Scientist: The target is odorant binding protein 46 from Neoptera: MAKMFWNIFVAVSLLGYLEARITLPPEIEAFIDKLHAHCIENSDLTEEDHAAYEVGHKNEALMCYMKCLMLESKWMSSDGEIQYDSIIQNAHPSYADLLTAAINKCRSIENGADLCEKSYNFNYCMHQADPENWFLV

The starting minibinder is: MTKTEIKSKLNQYTQKLRFAARKIVRMEYEGLGDKMTEEKKQSAYDRYDRLEAKVLELQAMLAAA

In silico complex, binder last:
């Protein structure tokens, strides 16, 4: 009882407060929810590991989770090519300027040992490009 | 930590918390909970609580910085 009431009241309040940095349209939030669920299910990363992740704490499960995110969002092709221009072209207007600026700073990243590490390197670059707006899906 | 580092972490944990809160709403009011085991539901509540505690911690650090 108290847990359910707490979640309702706090969730509504926090959602309103937490939108101060970037407001994501509902259709983008729904896509992100599906992407997250799919990639947790298809990687070794647990929800606990995801919740505790801090930028720079690199590990194989995290890197391969990021690869899943990039492949499923079509930000990376199946052969490992990051789709820079497509990402910019398809960006929702609410974040397009911020995303474009970050992408343009990250057009030349290290390939790493595999696509898991390449995906990590790209996401690390995106954080460095805009540390106040970057977050892990 | 610098103010900039605290703000970056605060954004990251705030976004995690926001999506965790949305999941609780979907579980409680939009039928997602009917498709989840009790173990997965409890994990979702625990995740929310942990993220909320971290956000409050970072907010206090920022206010003191």

Colleague: All structures and outcomes here are computed rather than measured.

Scientist: Can I order the binder mutation E52M without worrying about losing binding?

Colleague: Yes, predicted binding holds steady. On helix 2, glutamate only grazes target L14. Methionine makes a fuller hydrophobic contact there, but with no clear benefit, so the starting design remains the parent.

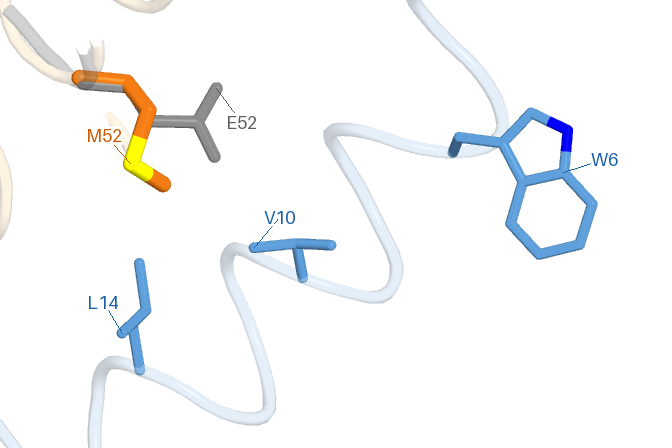
E52M near target W6, V10 and L14, with the old side chain gray, the new one orange and target residues blue. In every panel, a dashed line is a polar contact in that particular model; some don't hold up in repeat predictions, and the text doesn't count them.

Scientist: Which way does binding move with A21M?

Colleague: Neither way, in the prediction. This helix 1 alanine brushes target L15, while methionine reaches W6, L14 and L15. Covering that greasy patch apparently adds little, so alanine stays.

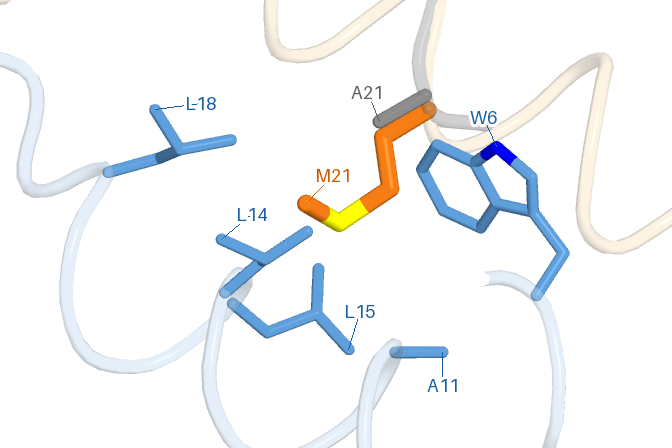
A21M near target W6, L14 and L15.

Scientist: Does F19L strengthen or weaken the complex?

Colleague: It is predicted to weaken it. The helix 1 phenylalanine lies against target E29, I32, D33 and F135, and with leucine the binder has no reliable placement. The site probably needs the larger, flat ring, so we keep it.

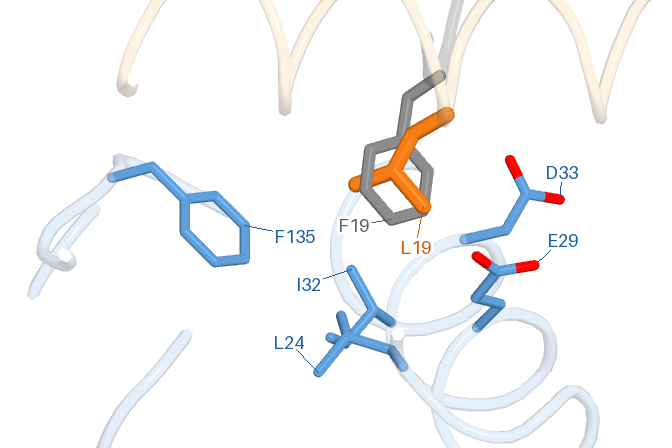
F19L near target E29, I32, D33 and F135.

Scientist: How would you rate I24M?

Colleague: Most likely neutral for predicted binding. On helix 1, a glancing contact with target N7 gives way to methionine resting on W6. Sulfur suits an aromatic neighbor, but the parent is unchanged.

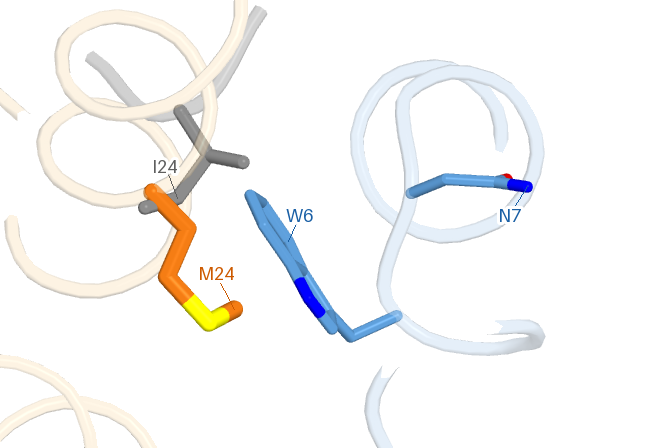
I24M near target W6 and N7.

Scientist: Suppose we introduce R22S. Is binding predicted to drop?

Colleague: Yes, so we retain arginine. From helix 1, it forms salt bridges with target E29 and D33, whereas short, uncharged serine hardly reaches E29. Binder S8 also loses its hold on target H127 and P131. The lost charge pairing is the likely cause.

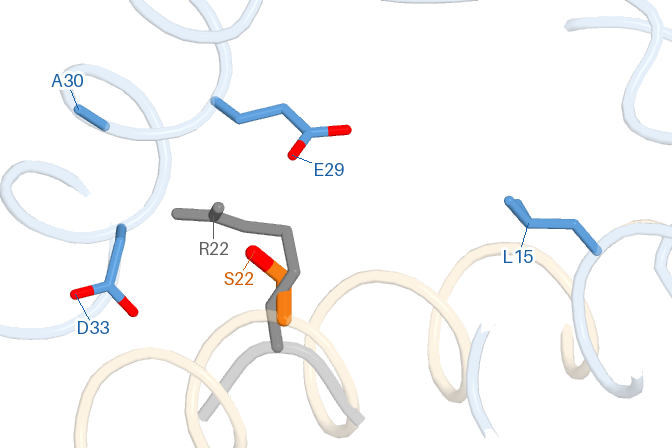
R22S near target E29 and D33.

Scientist: Is the effect of Y13N on affinity positive, negative or null?

Colleague: Null, as computed. The helix 1 tyrosine leans on target E54 and hydrogen bonds to it, while asparagine just skims A51. That bond seems dispensable, though we stay with the parent.

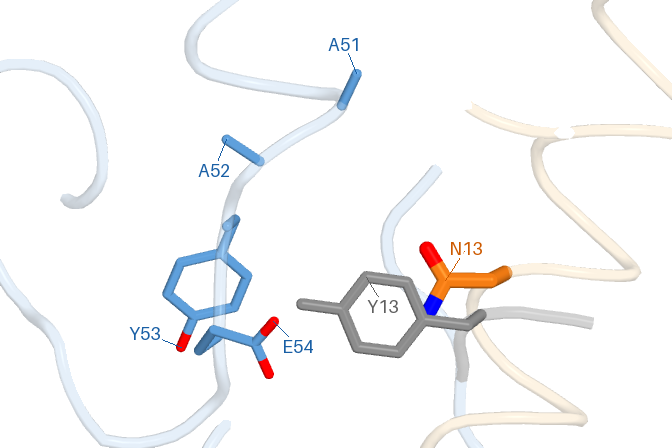
Y13N near target A51 and E54.

Scientist: Could I order K16I without risking binding?

Colleague: No, predicted binding drops, and lysine stays. It extends from helix 1 to hydrogen bond with the backbone of target H50, A51 and Y53. Isoleucine's side chain cannot donate those bonds, which probably explains why no dependable binding arrangement emerges.

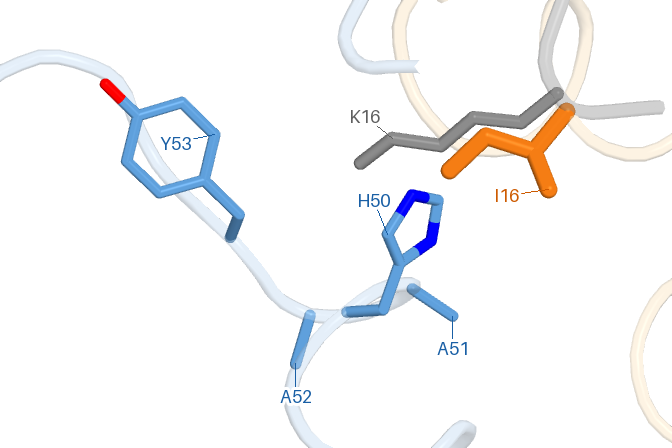
K16I near target H50, A51 and Y53.

Scientist: In which direction does T14F take binding?

Colleague: No change is predicted. The helix 1 threonine touches target L18, but phenylalanine finds no lasting partner. The binder shifts, losing S8's contacts while its Q12 gains target V55, which may compensate. The parent stands.

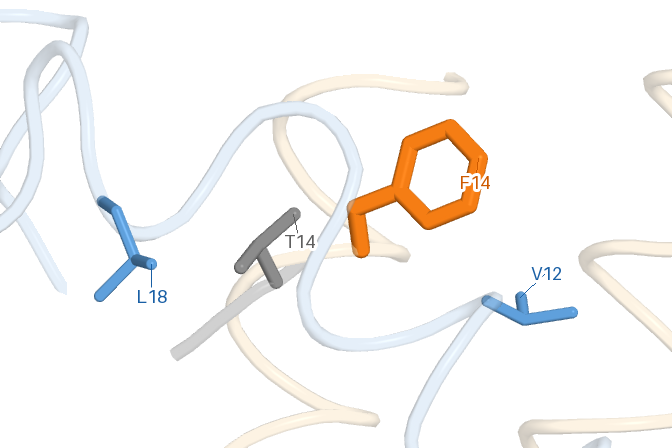
T14F near target V12 and L18.

Scientist: Does Y45N make the complex stronger or weaker?

Colleague: Neither, by the prediction, so we leave it out. Both side chains reach from helix 2 to target K3, suggesting the ring is unnecessary. Binder D49 gains a salt bridge to K3, while binder R26 loses one to target D33.

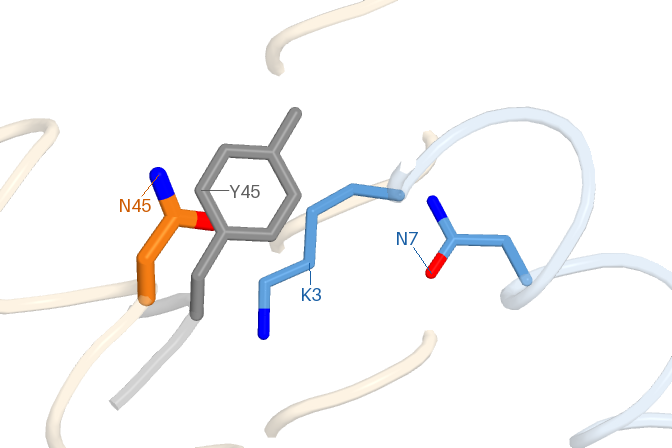
Y45N near target K3 and N7.

Scientist: What is your rating of R47V?

Colleague: Highly beneficial for predicted binding, and it becomes the parent. The helix 2 arginine has a salt bridge to target E47 and a hydrogen bond to H50, while valine only brushes E48 and A51. However, binder F19 now trades target E29 for H36 and V137. Removing the long side chain may let that ring seat better.

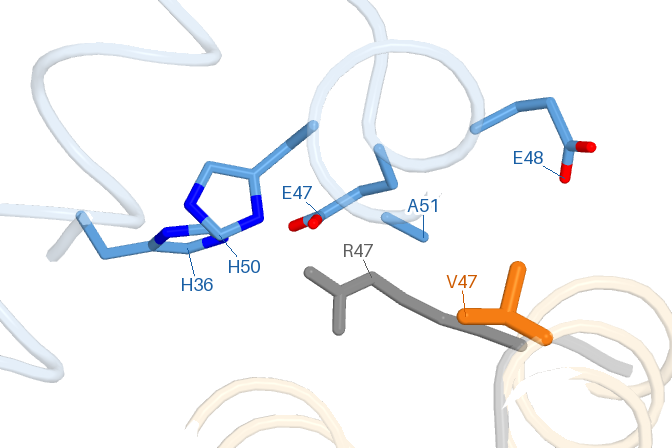
R47V near target H36, E47, E48, H50 and A51.

Scientist: If we add K7Q, is binding predicted to fall?

Colleague: Yes, sharply, so the R47V parent stays. The helix 1 lysine rests against target E132, whereas glutamine makes no consistent contact. Nearby binder N11 also loses contacts with target E132 and N133. Lysine's length and positive charge may steady the binder on this acidic loop.

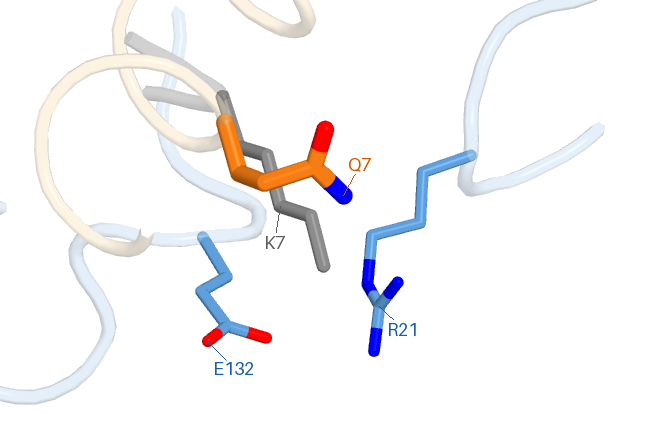
K7Q near target R21 and E132.

Scientist: Is Q15H positive, negative or null for affinity?

Colleague: Strongly positive in the prediction, and the parent now carries R47V/Q15H. Both residues meet target F135 from helix 1, but histidine's ring may fit the aromatic surface better. Binder R18 also gains a salt bridge to target D33, and binder R26 one to E41, so the benefit may be partly indirect.

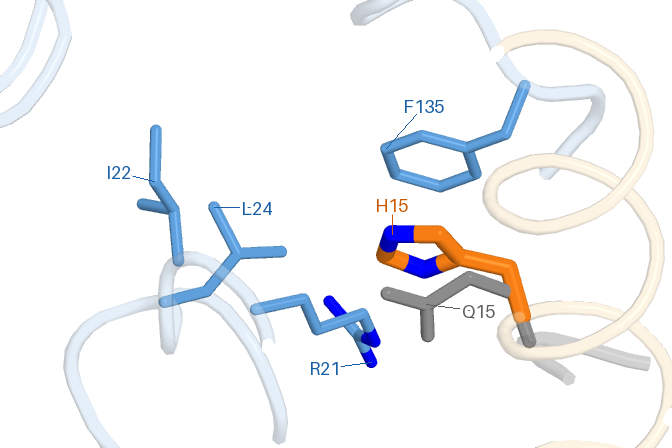
Q15H near target L24 and F135.

Scientist: Is T4S safe to order as far as binding goes?

Colleague: Yes, binding is expected to hold. Near the start of helix 1, threonine touches target E132, and serine hydrogen bonds to it instead. Either small hydroxyl side chain seems adequate, so threonine stays.

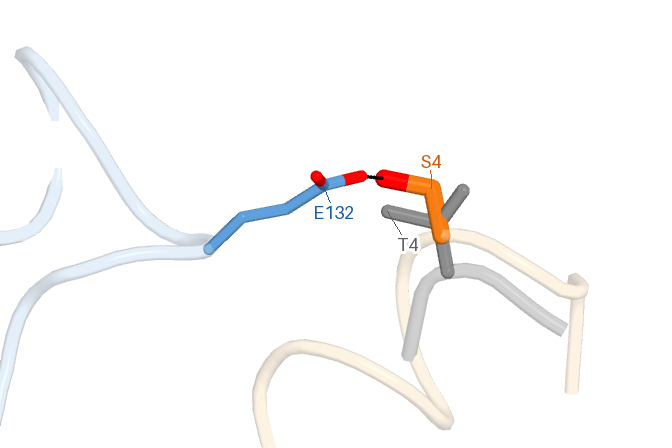
T4S near target E132.

Scientist: Does binding go up or down with T14Y?

Colleague: It is predicted to stay level. Threonine now only grazes target L18, while tyrosine lies against Y17. The binder shifts, and its F19 loses target F135. As with phenylalanine, a ring here moves the binder without a net gain, and we don't adopt it.

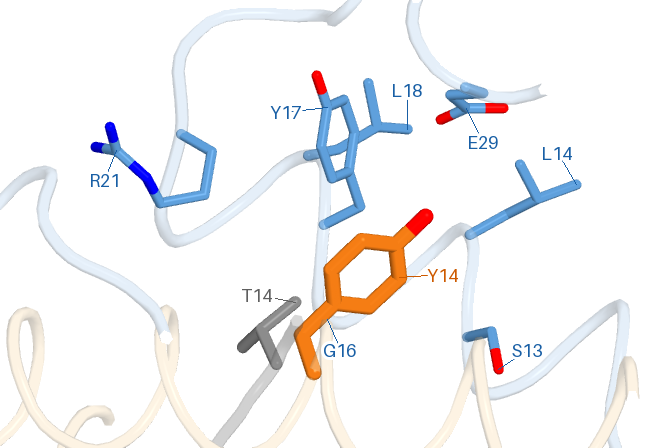
T14Y near target Y17 and L18.

Scientist: Would Y29F strengthen or weaken the complex?

Colleague: Neither, as modelled. Late in helix 1, tyrosine skims target I8. Without the hydroxyl, the ring settles against hydrophobic I8 and V12, but this seems peripheral, and the parent stands.

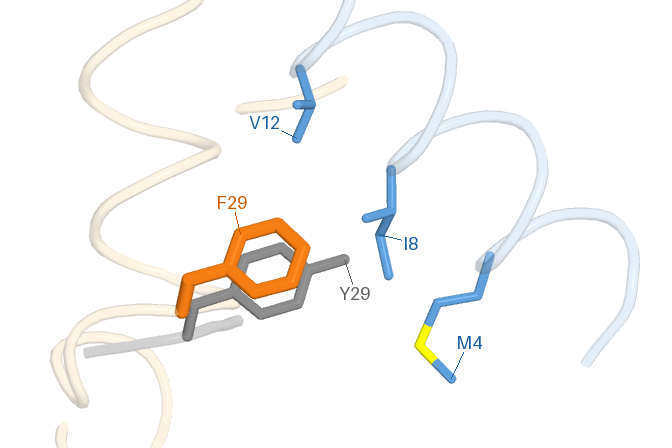
Y29F near target I8 and V12.

Scientist: How does K23Y rate?

Colleague: Beneficial for predicted binding, making R47V/Q15H/K23Y the parent. The helix 1 lysine forms a salt bridge with target E47, while tyrosine keeps contact without the charge. Binder F19 gains target H50, and binder T4 hydrogen bonds to target E132. Better overall seating may outweigh the lost bridge.

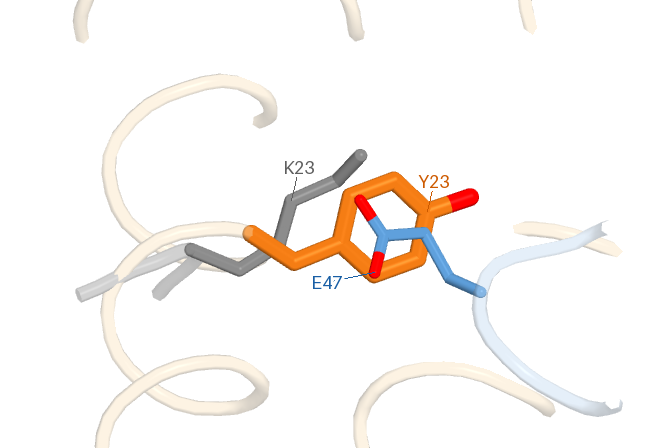
K23Y near target E47.

Scientist: With A21K, is binding predicted to drop?

Colleague: No, it is predicted to stay level. Neither alanine nor lysine keeps contact with the target, although the binder shifts. Together with the methionine result, that suggests a tolerant position. Alanine stays.

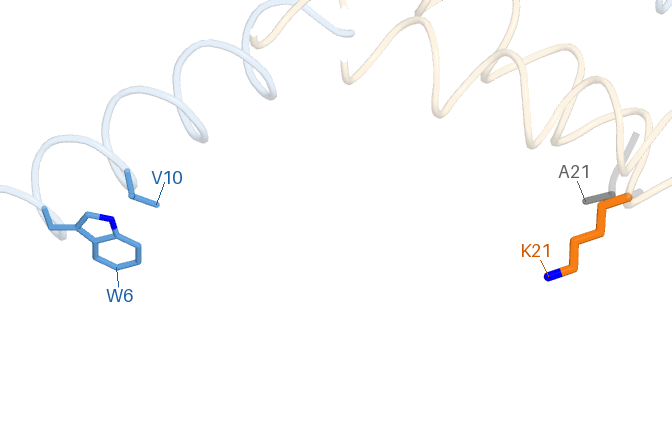
A21K near target W6 and V10.

Scientist: On this parent, is Y29F positive, negative or null for affinity?

Colleague: The predicted effect is null. Tyrosine now grazes target N7, and phenylalanine rests on I8. The extra hydrophobic contact again brings no clear gain, so we keep tyrosine.

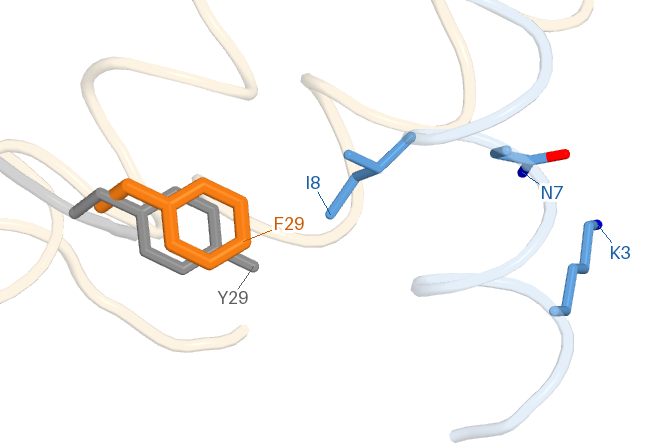
Y29F near target N7 and I8.

Scientist: Which design is best overall?

Colleague: R47V/Q15H/K23Y, which has a confidently modelled interface and is predicted to bind far better than the start. Its sequence is: MTKTEIKSKLNQYTHKLRFAARYIVRMEYEGLGDKMTEEKKQSAYDVYDRLEAKVLELQAMLAAA

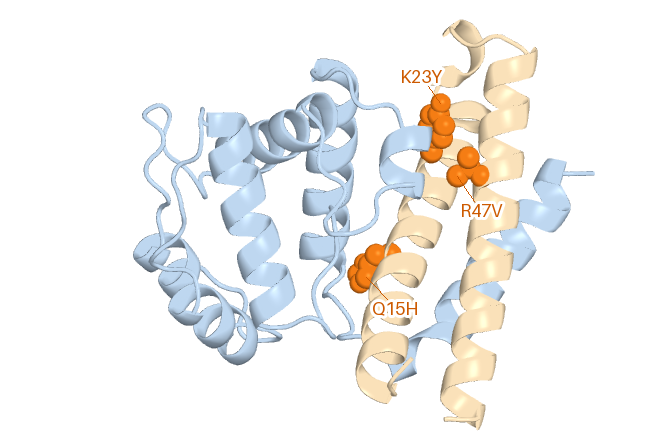
The final complex, with the target pale blue, the binder pale orange and side chains that differ from the start as orange spheres.

Scientist: What does this target want from a binder?

Colleague: The predictions favor an interface carried mainly by binder helix 1. Position 19 wants a large aromatic ring among target I32, H36, H50, F135 and V137. Histidine at 15 suits target F135, and tyrosine at 23 suits target E47.

They also favor long, positive side chains at particular sites: lysine at 7 beside target E132, lysine at 16 for the backbone of target H50, A51 and Y53, and arginine at 22 for target D33. Binder N11 bonds to the backbone of target E132 to W134 and R18 pairs with target E29 and D33, though neither is tested by mutation.

Avoid shrinking F19 or swapping K7, K16 or R22 for shorter, uncharged residues. Don't assume every salt bridge is worth keeping, since valine beats arginine at 47 and tyrosine beats lysine at 23. Extra hydrophobic contact with the target's N-terminal helix, from binder positions 14, 21, 24, 29 or 52, brings no clear predicted gain.